User: The target is Cupin, from Verrucomicrobiaceae.
Target sequence: MSKNEDIETRLFPEDGRTPNNPSLPLVVMRRTAAVSAQDPAVWFEDTFTSHGWSGTWRWTVYPYHHFHSTNHEVLGVFRGDAILMLGGEHGAEFKVSAGDVIILPAGTGHMRVHCSDDFQVVGAYPGGREPDLLLPGTTTAAVRERVAGVPLPHQDPVHGGRGVLLDLWKSG
Starting binder sequence: QRTGELTPEELAEAVLDFHERHRDEMGAEPGQQIAAARILLEDYDLSPETRERLERMLREYEAILQ

Predicted structure:
Amino acid sequence: MSKNEDIETRLFPEDGRTPNNPSLPLVVMRRTAAVSAQDPAVWFEDTFTSHGWSGTWRWTVYPYHHFHSTNHEVLGVFRGDAILMLGGEHGAEFKVSAGDVIILPAGTGHMRVHCSDDFQVVGAYPGGREPDLLLPGTTTAAVRERVAGVPLPHQDPVHGGRGVLLDLWKSG
Amino acid sequence: QRTGELTPEELAEAVLDFHERHRDEMGAEPGQQIAAARILLEDYDLSPETRERLERMLREYEAILQ
């Protein structure tokens, strides 16, 4: 593991329009080992996939609030920087840059507020299944149940079996 | 400062602006963009002009997926 890596966690309650995940905290890992890789995008793809987070893609974060009720998601920033609103319309802004990883539990509202021209991320999901997409609106019992029913991942996407994610999400 | 809640029209505009800026990349996440447009058309109270723009967006995605 990188000894210079900083890890932030934040638990976001439902805000009525976005379920978020009241049990599993958002996790942001700053300056992962990707910062030292020759090709950080390939490093993220290989690392996430080797830890069971697959279905990888390279693109961006949408500039409107959305969430996935069917999947947890990991994003690895491989180029540029952005300000992301995480935790829905009443959440918090997070500045992220190349080398950072954001682990979004199912239900967590997110959008891009601002980004550099070259901002790009690798995304992945436990088991690689394509997620749904939902927008802020009245959060129904069915949406809450679906979010609560998403299985926990078997491994931390960055650190595997020894990563802090397993502790953070199992102790919640 | 102020609440971050978007009106239905502001949310639709953000979706439409993203589509228009990324028209050359419409194959990247077509299922999610289609889902966003459908949710806006079905569940939100939008002006006729905004509804027409969303319907046009959906037709563009249909043409790409053929």
Both the structures and the binding outcomes discussed here are computed, not measured, so experiments could tell a different story. Trial 1 makes one mutation in the binder, glutamate 29 to methionine. How does it fare?

Model: It ranks better than the starting design, and predicted affinity rises. Residue 29 sits in the loop between the binder's two helices. Glu29 lies against the target's Trp59, but its negative charge is also close to the target's Glu130. Met29 touches Trp57, Trp59 and Glu130. A likely reason is that an uncharged, greasy side chain suits the tryptophans and ends the repulsion. Met29 joins the parent sequence.

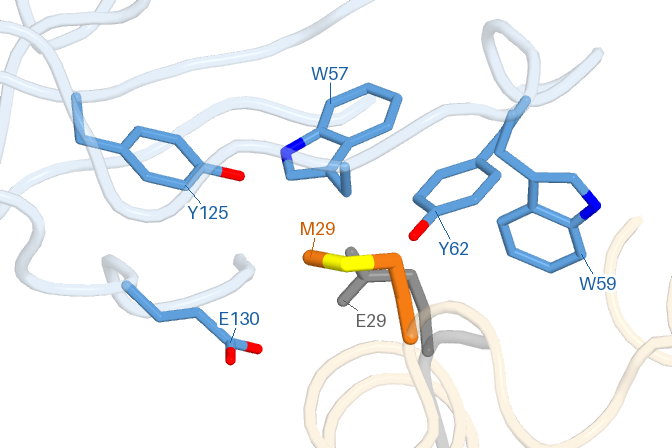
Glutamate 29 to methionine, with the old side chain in gray, the new one in orange, and the target's Trp57, Trp59 and Glu130 among the residues in blue. These views use one predicted model apiece and draw its polar contacts as dashes; some don't hold up in repeat predictions, and the text doesn't count them.

User: Trial 2 makes two mutations: phenylalanine 18 to arginine in helix 1 and leucine 40 to asparagine in helix 2. What happens?

Model: The pair ranks far worse, with a large predicted loss of affinity. Phe18 covers the target's Trp59, Thr60, Tyr62 and Pro63; Arg18 keeps only Trp59 and Tyr62, adding a hydrogen bond to Tyr62. Leu40 rests on the target's Leu135, whereas Asn40 just grazes Tyr64. The whole binder also shifts, and its Glu5 loses a salt bridge with the target's Arg17. Swapping two greasy side chains for polar ones probably hurts, but the trial cannot divide the blame.

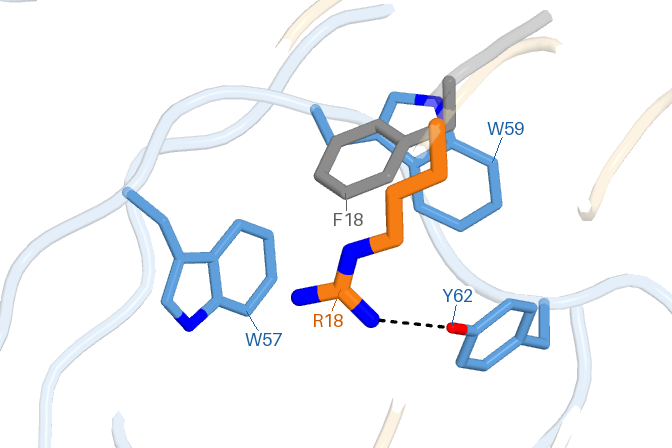
Phenylalanine 18 to arginine near the target's Trp57, Trp59 and Tyr62, with the old binder laid onto the new pose.

User: So Phe18 and Leu40 stay. Trial 3 pairs glutamine 32 to arginine, in helix 2, with tyrosine 44 to histidine, in the loop after it. Does that help?

Model: No, it ranks far worse than the parent sequence. Gln32 packs against the target's Tyr62 and Leu133 and hydrogen-bonds to Tyr62. Arg32 trades that bond for one to Tyr125 and also reaches His68. Tyr44 hydrogen-bonds to the backbone of the target's Pro136, while His44 makes no lasting contact. That lost anchor may matter, but the two mutations came together, so neither can be singled out.

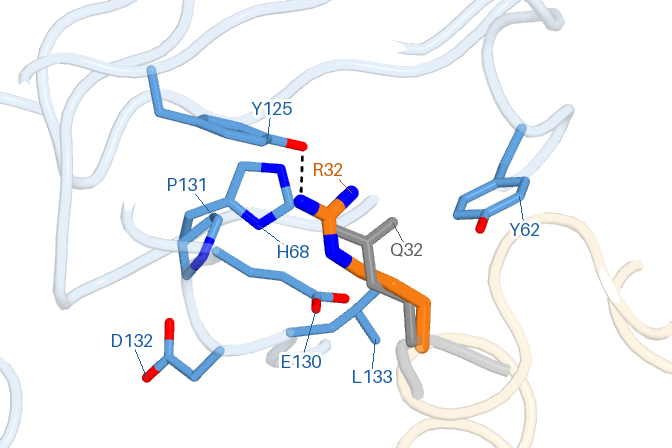
Glutamine 32 to arginine, with the target's Tyr62, His68, Tyr125 and Leu133 among the residues drawn.

User: Trial 4 is a single mutation in helix 1, histidine 22 to leucine. Where does it rank?

Model: Far worse, even though His22 makes only light contact with the target's Trp59 in the parent sequence. The model does not place Leu22 with confidence, so there is no reliable new contact to describe. The contacts don't explain so large a predicted drop. His22 stays.

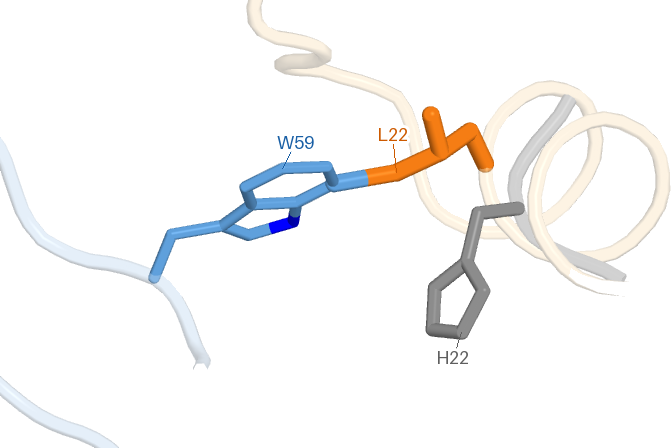
Histidine 22 to leucine beside the target's Trp59.

User: Trial 5 puts a much bigger side chain in helix 2: alanine 35 to tryptophan. What is the result?

Model: Predicted affinity falls sharply, and the design ranks far worse. Ala35 only brushes the target's Leu133; Trp35 lies against Asp132 instead. Nearby, the binder's Gln33 loses its hydrogen bond to the target's Tyr62 and Met29 loses Glu130, though Ala36 gains contact with Tyr64. The bulk of tryptophan probably disturbs neighbors that were already well placed.

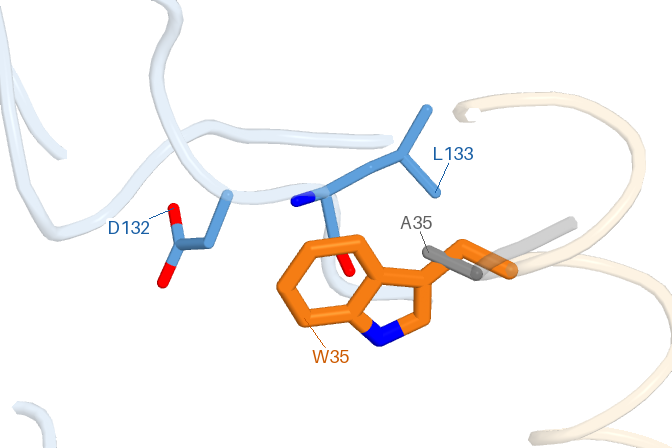
Alanine 35 to tryptophan near the target's Asp132 and Leu133.

User: Trial 6 combines leucine 6 to phenylalanine, in the loop before helix 1, with leucine 40 to valine in helix 2. Better or worse?

Model: Neither: it ranks about the same, and the parent sequence is kept. Leu6 lightly touches the target's Arg17 and Glu89, while Phe6 packs against Tyr64 and Met111. At position 40, the shorter valine keeps only a faint contact with Leu135. A gain at one site may be offsetting a loss at the other, but the pair doesn't show it.

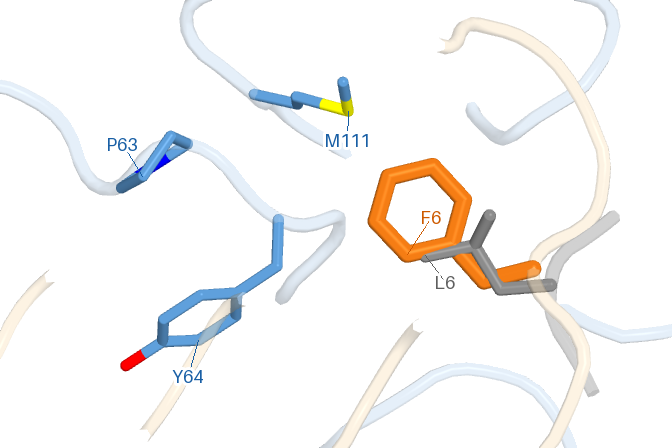
Leucine 6 to phenylalanine, with the target's Pro63, Tyr64 and Met111.

User: Trial 7 changes leucine 11 to threonine in helix 1 and aspartate 43 to histidine near the end of helix 2. How does this pair do?

Model: It ranks better, and both mutations are carried forward. Leu11 packs on the target's Leu135, a contact Thr11 gives up for a slight touch on Tyr64. Asp43 has no lasting contact, whereas His43 lies against Thr138. Elsewhere, the backbone of the binder's Gly4 now hydrogen-bonds to the target's His65, Leu6 reaches Met111 and Ala36 meets Tyr64, while Glu5 loses its salt bridge with Arg17. The new contacts may outweigh the lost ones, but credit can't be split between the two mutations.

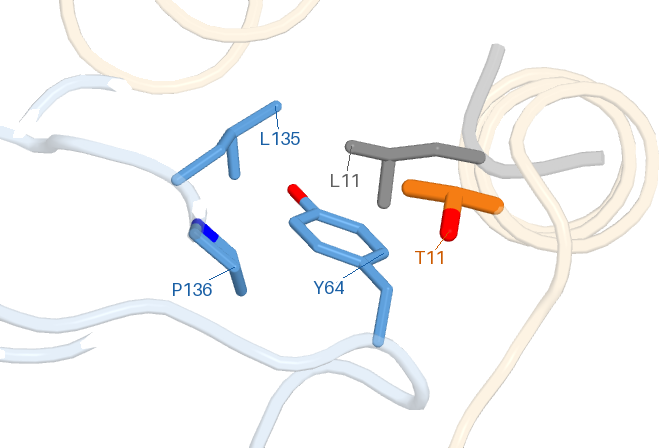
Leucine 11 to threonine, with the target's Tyr64, Leu135 and Pro136.

User: The parent sequence now carries Met29, Thr11 and His43. Trial 8 takes threonine 11 back to leucine and changes methionine 29 to proline. What follows?

Model: The design ranks far worse. Leu11 recovers its contact with the target's Leu135, but Pro29 keeps only Glu130 and loses both Trp57 and Trp59. The binder also gives up Gly4's backbone hydrogen bond to His65, Leu6's contact with Met111 and Ala14's with Tyr64. Losing the tryptophans is a plausible cause, since proline is shorter and more rigid than methionine, yet the reversal at position 11 may contribute too.

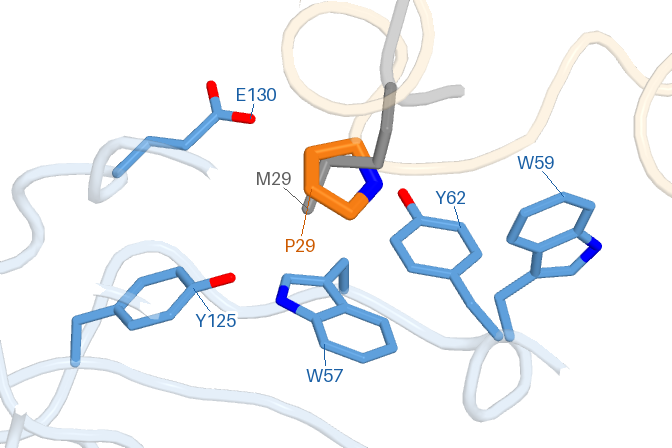
Methionine 29 to proline, with the target's Trp57, Trp59 and Glu130 among the residues drawn.

User: Trial 9 mutates threonine 3 to proline in the loop at the start of the binder, and glutamine 32 to aspartate in helix 2. Any change?

Model: No real change in rank, so the parent sequence stands. Thr3 lightly touches the target's Met85, Glu89 and His90, and Pro3 has no lasting contact. Asp32 keeps glutamine's packing on Tyr62 and Leu133 and its hydrogen bond to Tyr62, but it brings a negative charge close to the target's Glu130. The preserved contacts may balance that repulsion.

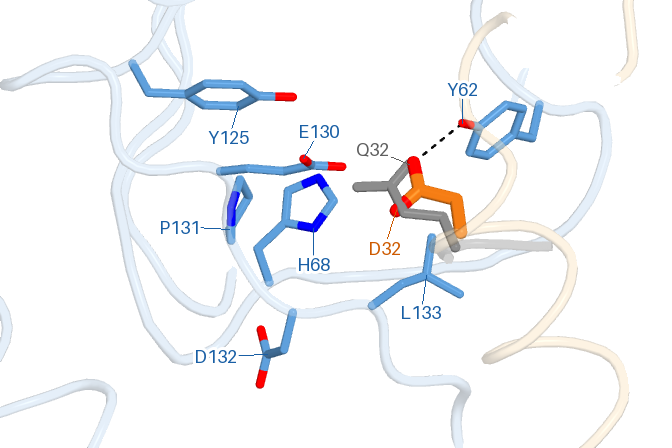
Glutamine 32 to aspartate, with the target's Tyr62, Glu130 and Leu133 among the residues drawn.

User: Trial 10 returns to position 43, with histidine 43 to valine. Does it matter?

Model: Hardly: the two designs rank about level. Valine packs against the target's Thr138 just as histidine does. Contact there seems not to depend on an aromatic or polar side chain.

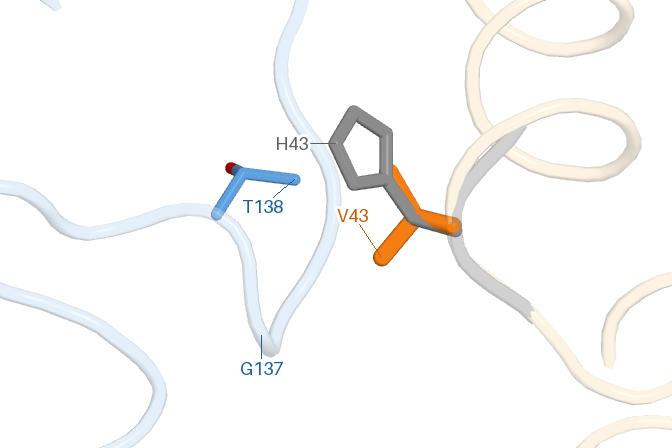
Histidine 43 to valine beside the target's Gly137 and Thr138.

User: Trial 11 tests an aromatic residue in helix 2, glutamine 32 to tyrosine. Where does it land?

Model: Below the parent sequence: it ranks worse, despite touching more of the target. Tyr32 packs on Tyr62, His68, Glu130, Pro131 and Leu133, and hydrogen-bonds to the backbone of Pro131. Against that, position 32 loses its hydrogen bond to Tyr62, and so does the binder's Gln33, while Glu25 loses its own to Trp59. The extra surface probably doesn't repay those lost polar contacts.

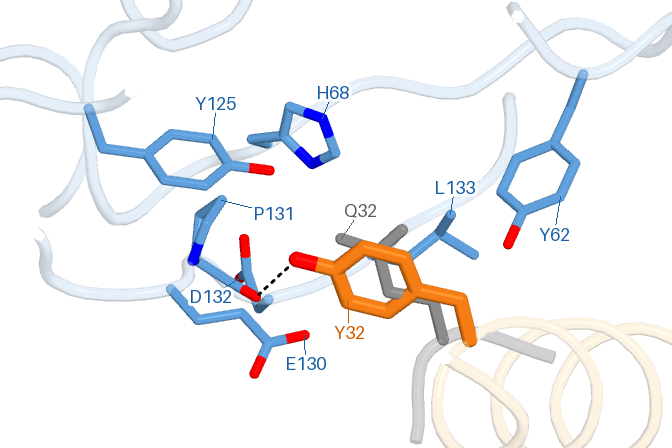
Glutamine 32 to tyrosine, with the target's Tyr62, His68, Glu130 and Pro131 among the residues drawn.

User: Trial 12 goes back to position 43 with histidine 43 to glutamine. What does the prediction say?

Model: Predicted affinity is essentially unchanged. Gln43 makes only slight contact with the target's Gly137 and Thr138, less than histidine does. This edge of the interface appears to carry little weight, in line with the valine result.

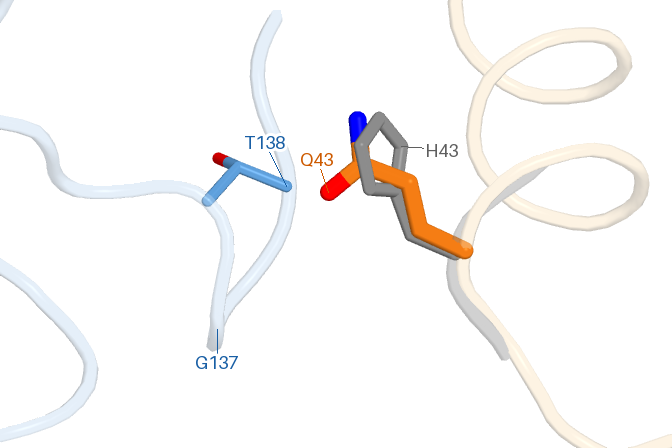
Histidine 43 to glutamine beside the target's Gly137 and Thr138.

User: Trial 13 enlarges a small residue in helix 2: alanine 36 to isoleucine. Is the added bulk useful?

Model: It isn't; the design ranks worse. Ala36 packs on the target's Tyr64, and Ile36 adds Tyr62 and Leu133. In exchange, the binder's Gln33 no longer packs on Tyr62. The larger side chain may be crowding its neighbor.

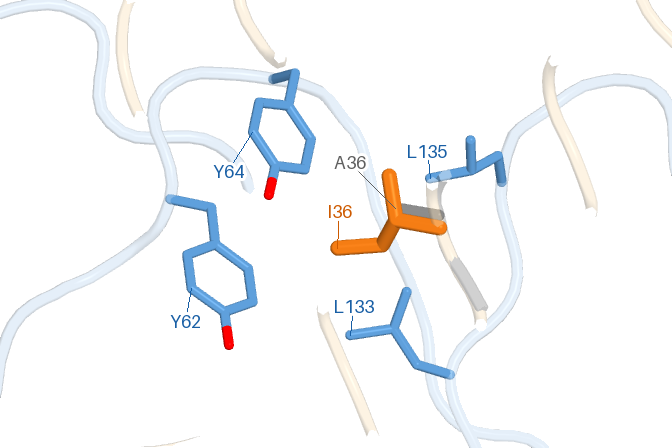
Alanine 36 to isoleucine, with the target's Tyr62, Tyr64 and Leu133 among the residues drawn.

User: Trial 14 trims a side chain in helix 1, valine 15 to alanine. What is the effect?

Model: Almost none, as the rank is about the same. Ala15 still packs on the target's Tyr64, and the neighboring Ala14 gains contact with Pro63. The smaller side chain seems to be enough here, though it brings no advantage, so Val15 remains.

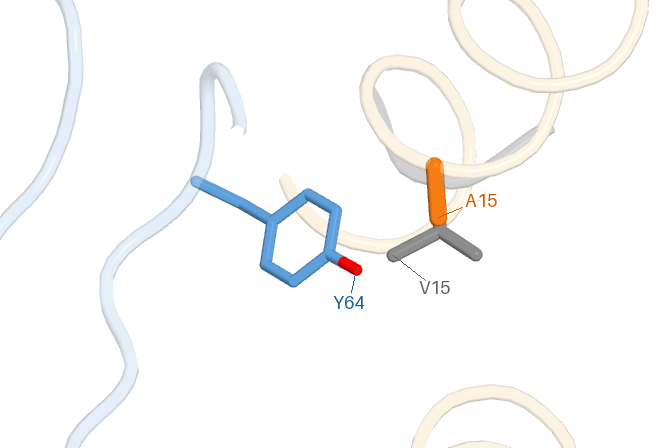
Valine 15 to alanine beside the target's Tyr64.

User: Trial 15 changes glycine 4 to proline in the first loop. How does that compare?

Model: It comes out level with the parent sequence. The backbone hydrogen bond to the target's His65 survives, and Pro4 adds packing on Met85 and Met111. Thr3 also gains Met85 and His90, while Glu5 stops packing on His90. Why the added contacts bring no predicted gain is not clear from the structure.

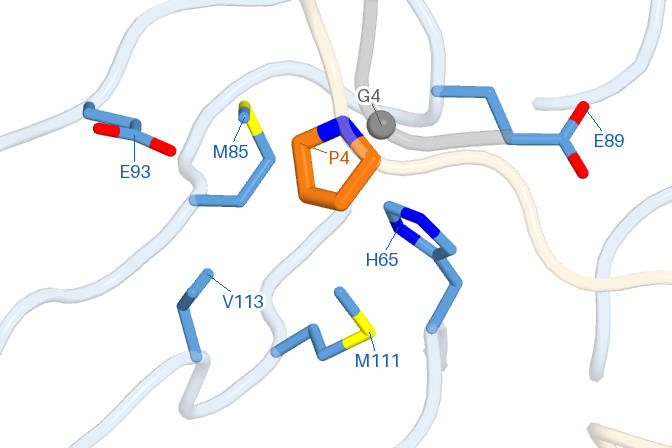
Glycine 4 to proline, with the target's His65, Met85 and Met111 among the residues drawn.

User: Trial 16 pairs phenylalanine 18 to leucine, in helix 1, with glutamine 32 to tryptophan, in helix 2. What comes of it?

Model: Predicted affinity falls, and the pair ranks worse. Leu18 holds on to the target's Trp59 and Tyr62 but loses Thr60 and Pro63. Trp32 spreads over Tyr62, His68, Glu130, Pro131 and Leu133 and hydrogen-bonds to the backbone of Pro131, but gives up the bond to Tyr62. Met29 also comes away from Trp59. Either mutation could be responsible.

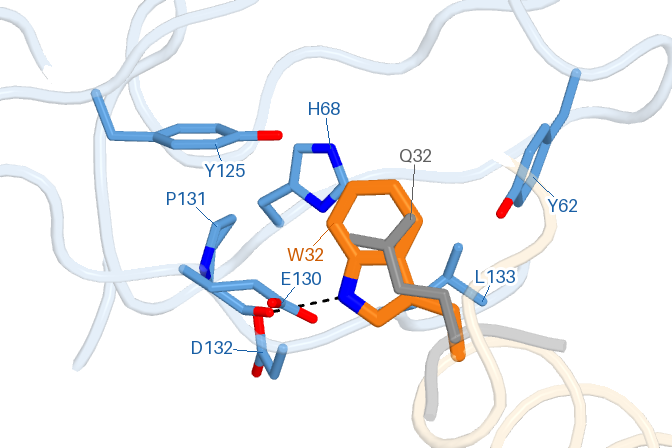
Glutamine 32 to tryptophan, with the target's Tyr62, His68, Glu130 and Pro131 among the residues drawn.

User: Trial 17 tries a polar side chain in helix 2, alanine 36 to asparagine. Does it pay?

Model: Far from it: the design ranks far worse. Asn36 packs on the target's Tyr64 and Leu133 and even hydrogen-bonds to Tyr64, while Gln33 loses its packing on Tyr62. Burying a polar group beside greasy and aromatic surface probably costs more than one hydrogen bond returns.

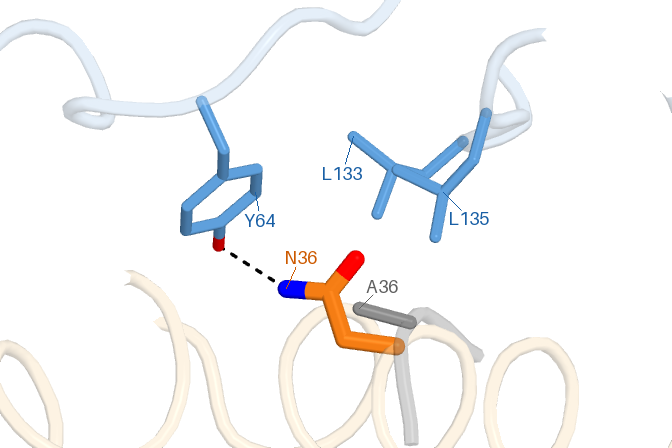
Alanine 36 to asparagine, with the target's Tyr64, Leu133 and Leu135.

User: Trial 18 makes phenylalanine 18 to leucine on its own. What does it show?

Model: The single mutation ranks worse, so Phe18 matters in its own right. Leu18 still meets the target's Trp59, Tyr62 and Pro63 but loses Thr60, and both His22 and Met29 lose their packing on Trp59. Leucine is smaller and lacks an aromatic ring, which probably makes it a poorer partner for this aromatic patch.

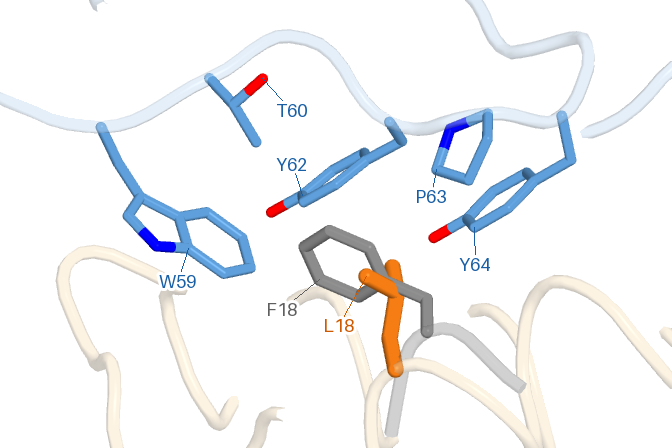
Phenylalanine 18 to leucine, with the target's Trp59, Thr60, Tyr62 and Pro63 among the residues drawn.

User: Trial 19 mutates methionine 29 to phenylalanine in the loop between the helices. Is it an improvement?

Model: No, it ranks about the same, and methionine is retained. Phe29 touches the same target residues: Trp57, Trp59 and Glu130. Both side chains are large and uncharged, which may be what counts here.

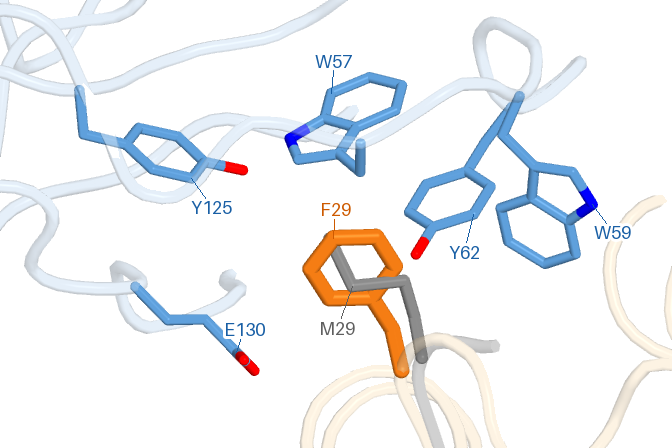
Methionine 29 to phenylalanine, with the target's Trp57, Trp59 and Glu130 among the residues drawn.

User: Which design is the best overall?

Model: The parent sequence after trial 7, which no later trial displaces. It differs from the start by glutamate 29 to methionine, leucine 11 to threonine and aspartate 43 to histidine, and it ranks far better than the starting design.
Final binder sequence: QRTGELTPEETAEAVLDFHERHRDEMGAMPGQQIAAARILLEHYDLSPETRERLERMLREYEAILQ

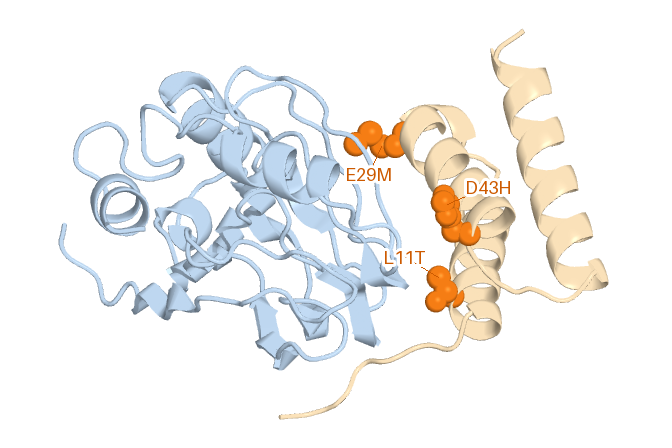
The whole final complex, with the target in pale blue, the binder in pale orange, and the mutated side chains at 11, 29 and 43 as orange spheres.

User: What, then, does this target want from a binder?

Model: The predictions favor a greasy, aromatic-friendly surface with a few well-kept hydrogen bonds. At the center, Phe18 covers the target's Trp59, Thr60, Tyr62 and Pro63, and even leucine is a step down. Position 29 wants a large, uncharged side chain against Trp57 and Trp59: methionine and phenylalanine serve equally, while glutamate sits too near Glu130. Proline looks poor there, though it was tested only alongside another mutation.

In helix 2, positions 35 and 36 favor alanine. Tryptophan at 35 and asparagine at 36 are predicted to be very costly, and isoleucine at 36 is also worse. Gln32 should keep its hydrogen bond to Tyr62. Tyrosine is worse there, and arginine and tryptophan appear only in pairs that fail. Aspartate is tolerated in a pair. His22 is best left alone, for reasons the contacts don't reveal.

Other positions are more forgiving. Position 43 accepts histidine, valine or glutamine near Thr138, position 15 takes valine or alanine, and position 4 takes glycine or proline. Threonine at 11 belongs to the best design, but its own share of the gain is unknown. Tyr44, bonded to the backbone of Pro136, and Leu40, resting on Leu135, are sensible to keep, though neither was tested alone. Above all, avoid negative charge near Glu130, and don't assume that more contact means better predicted binding.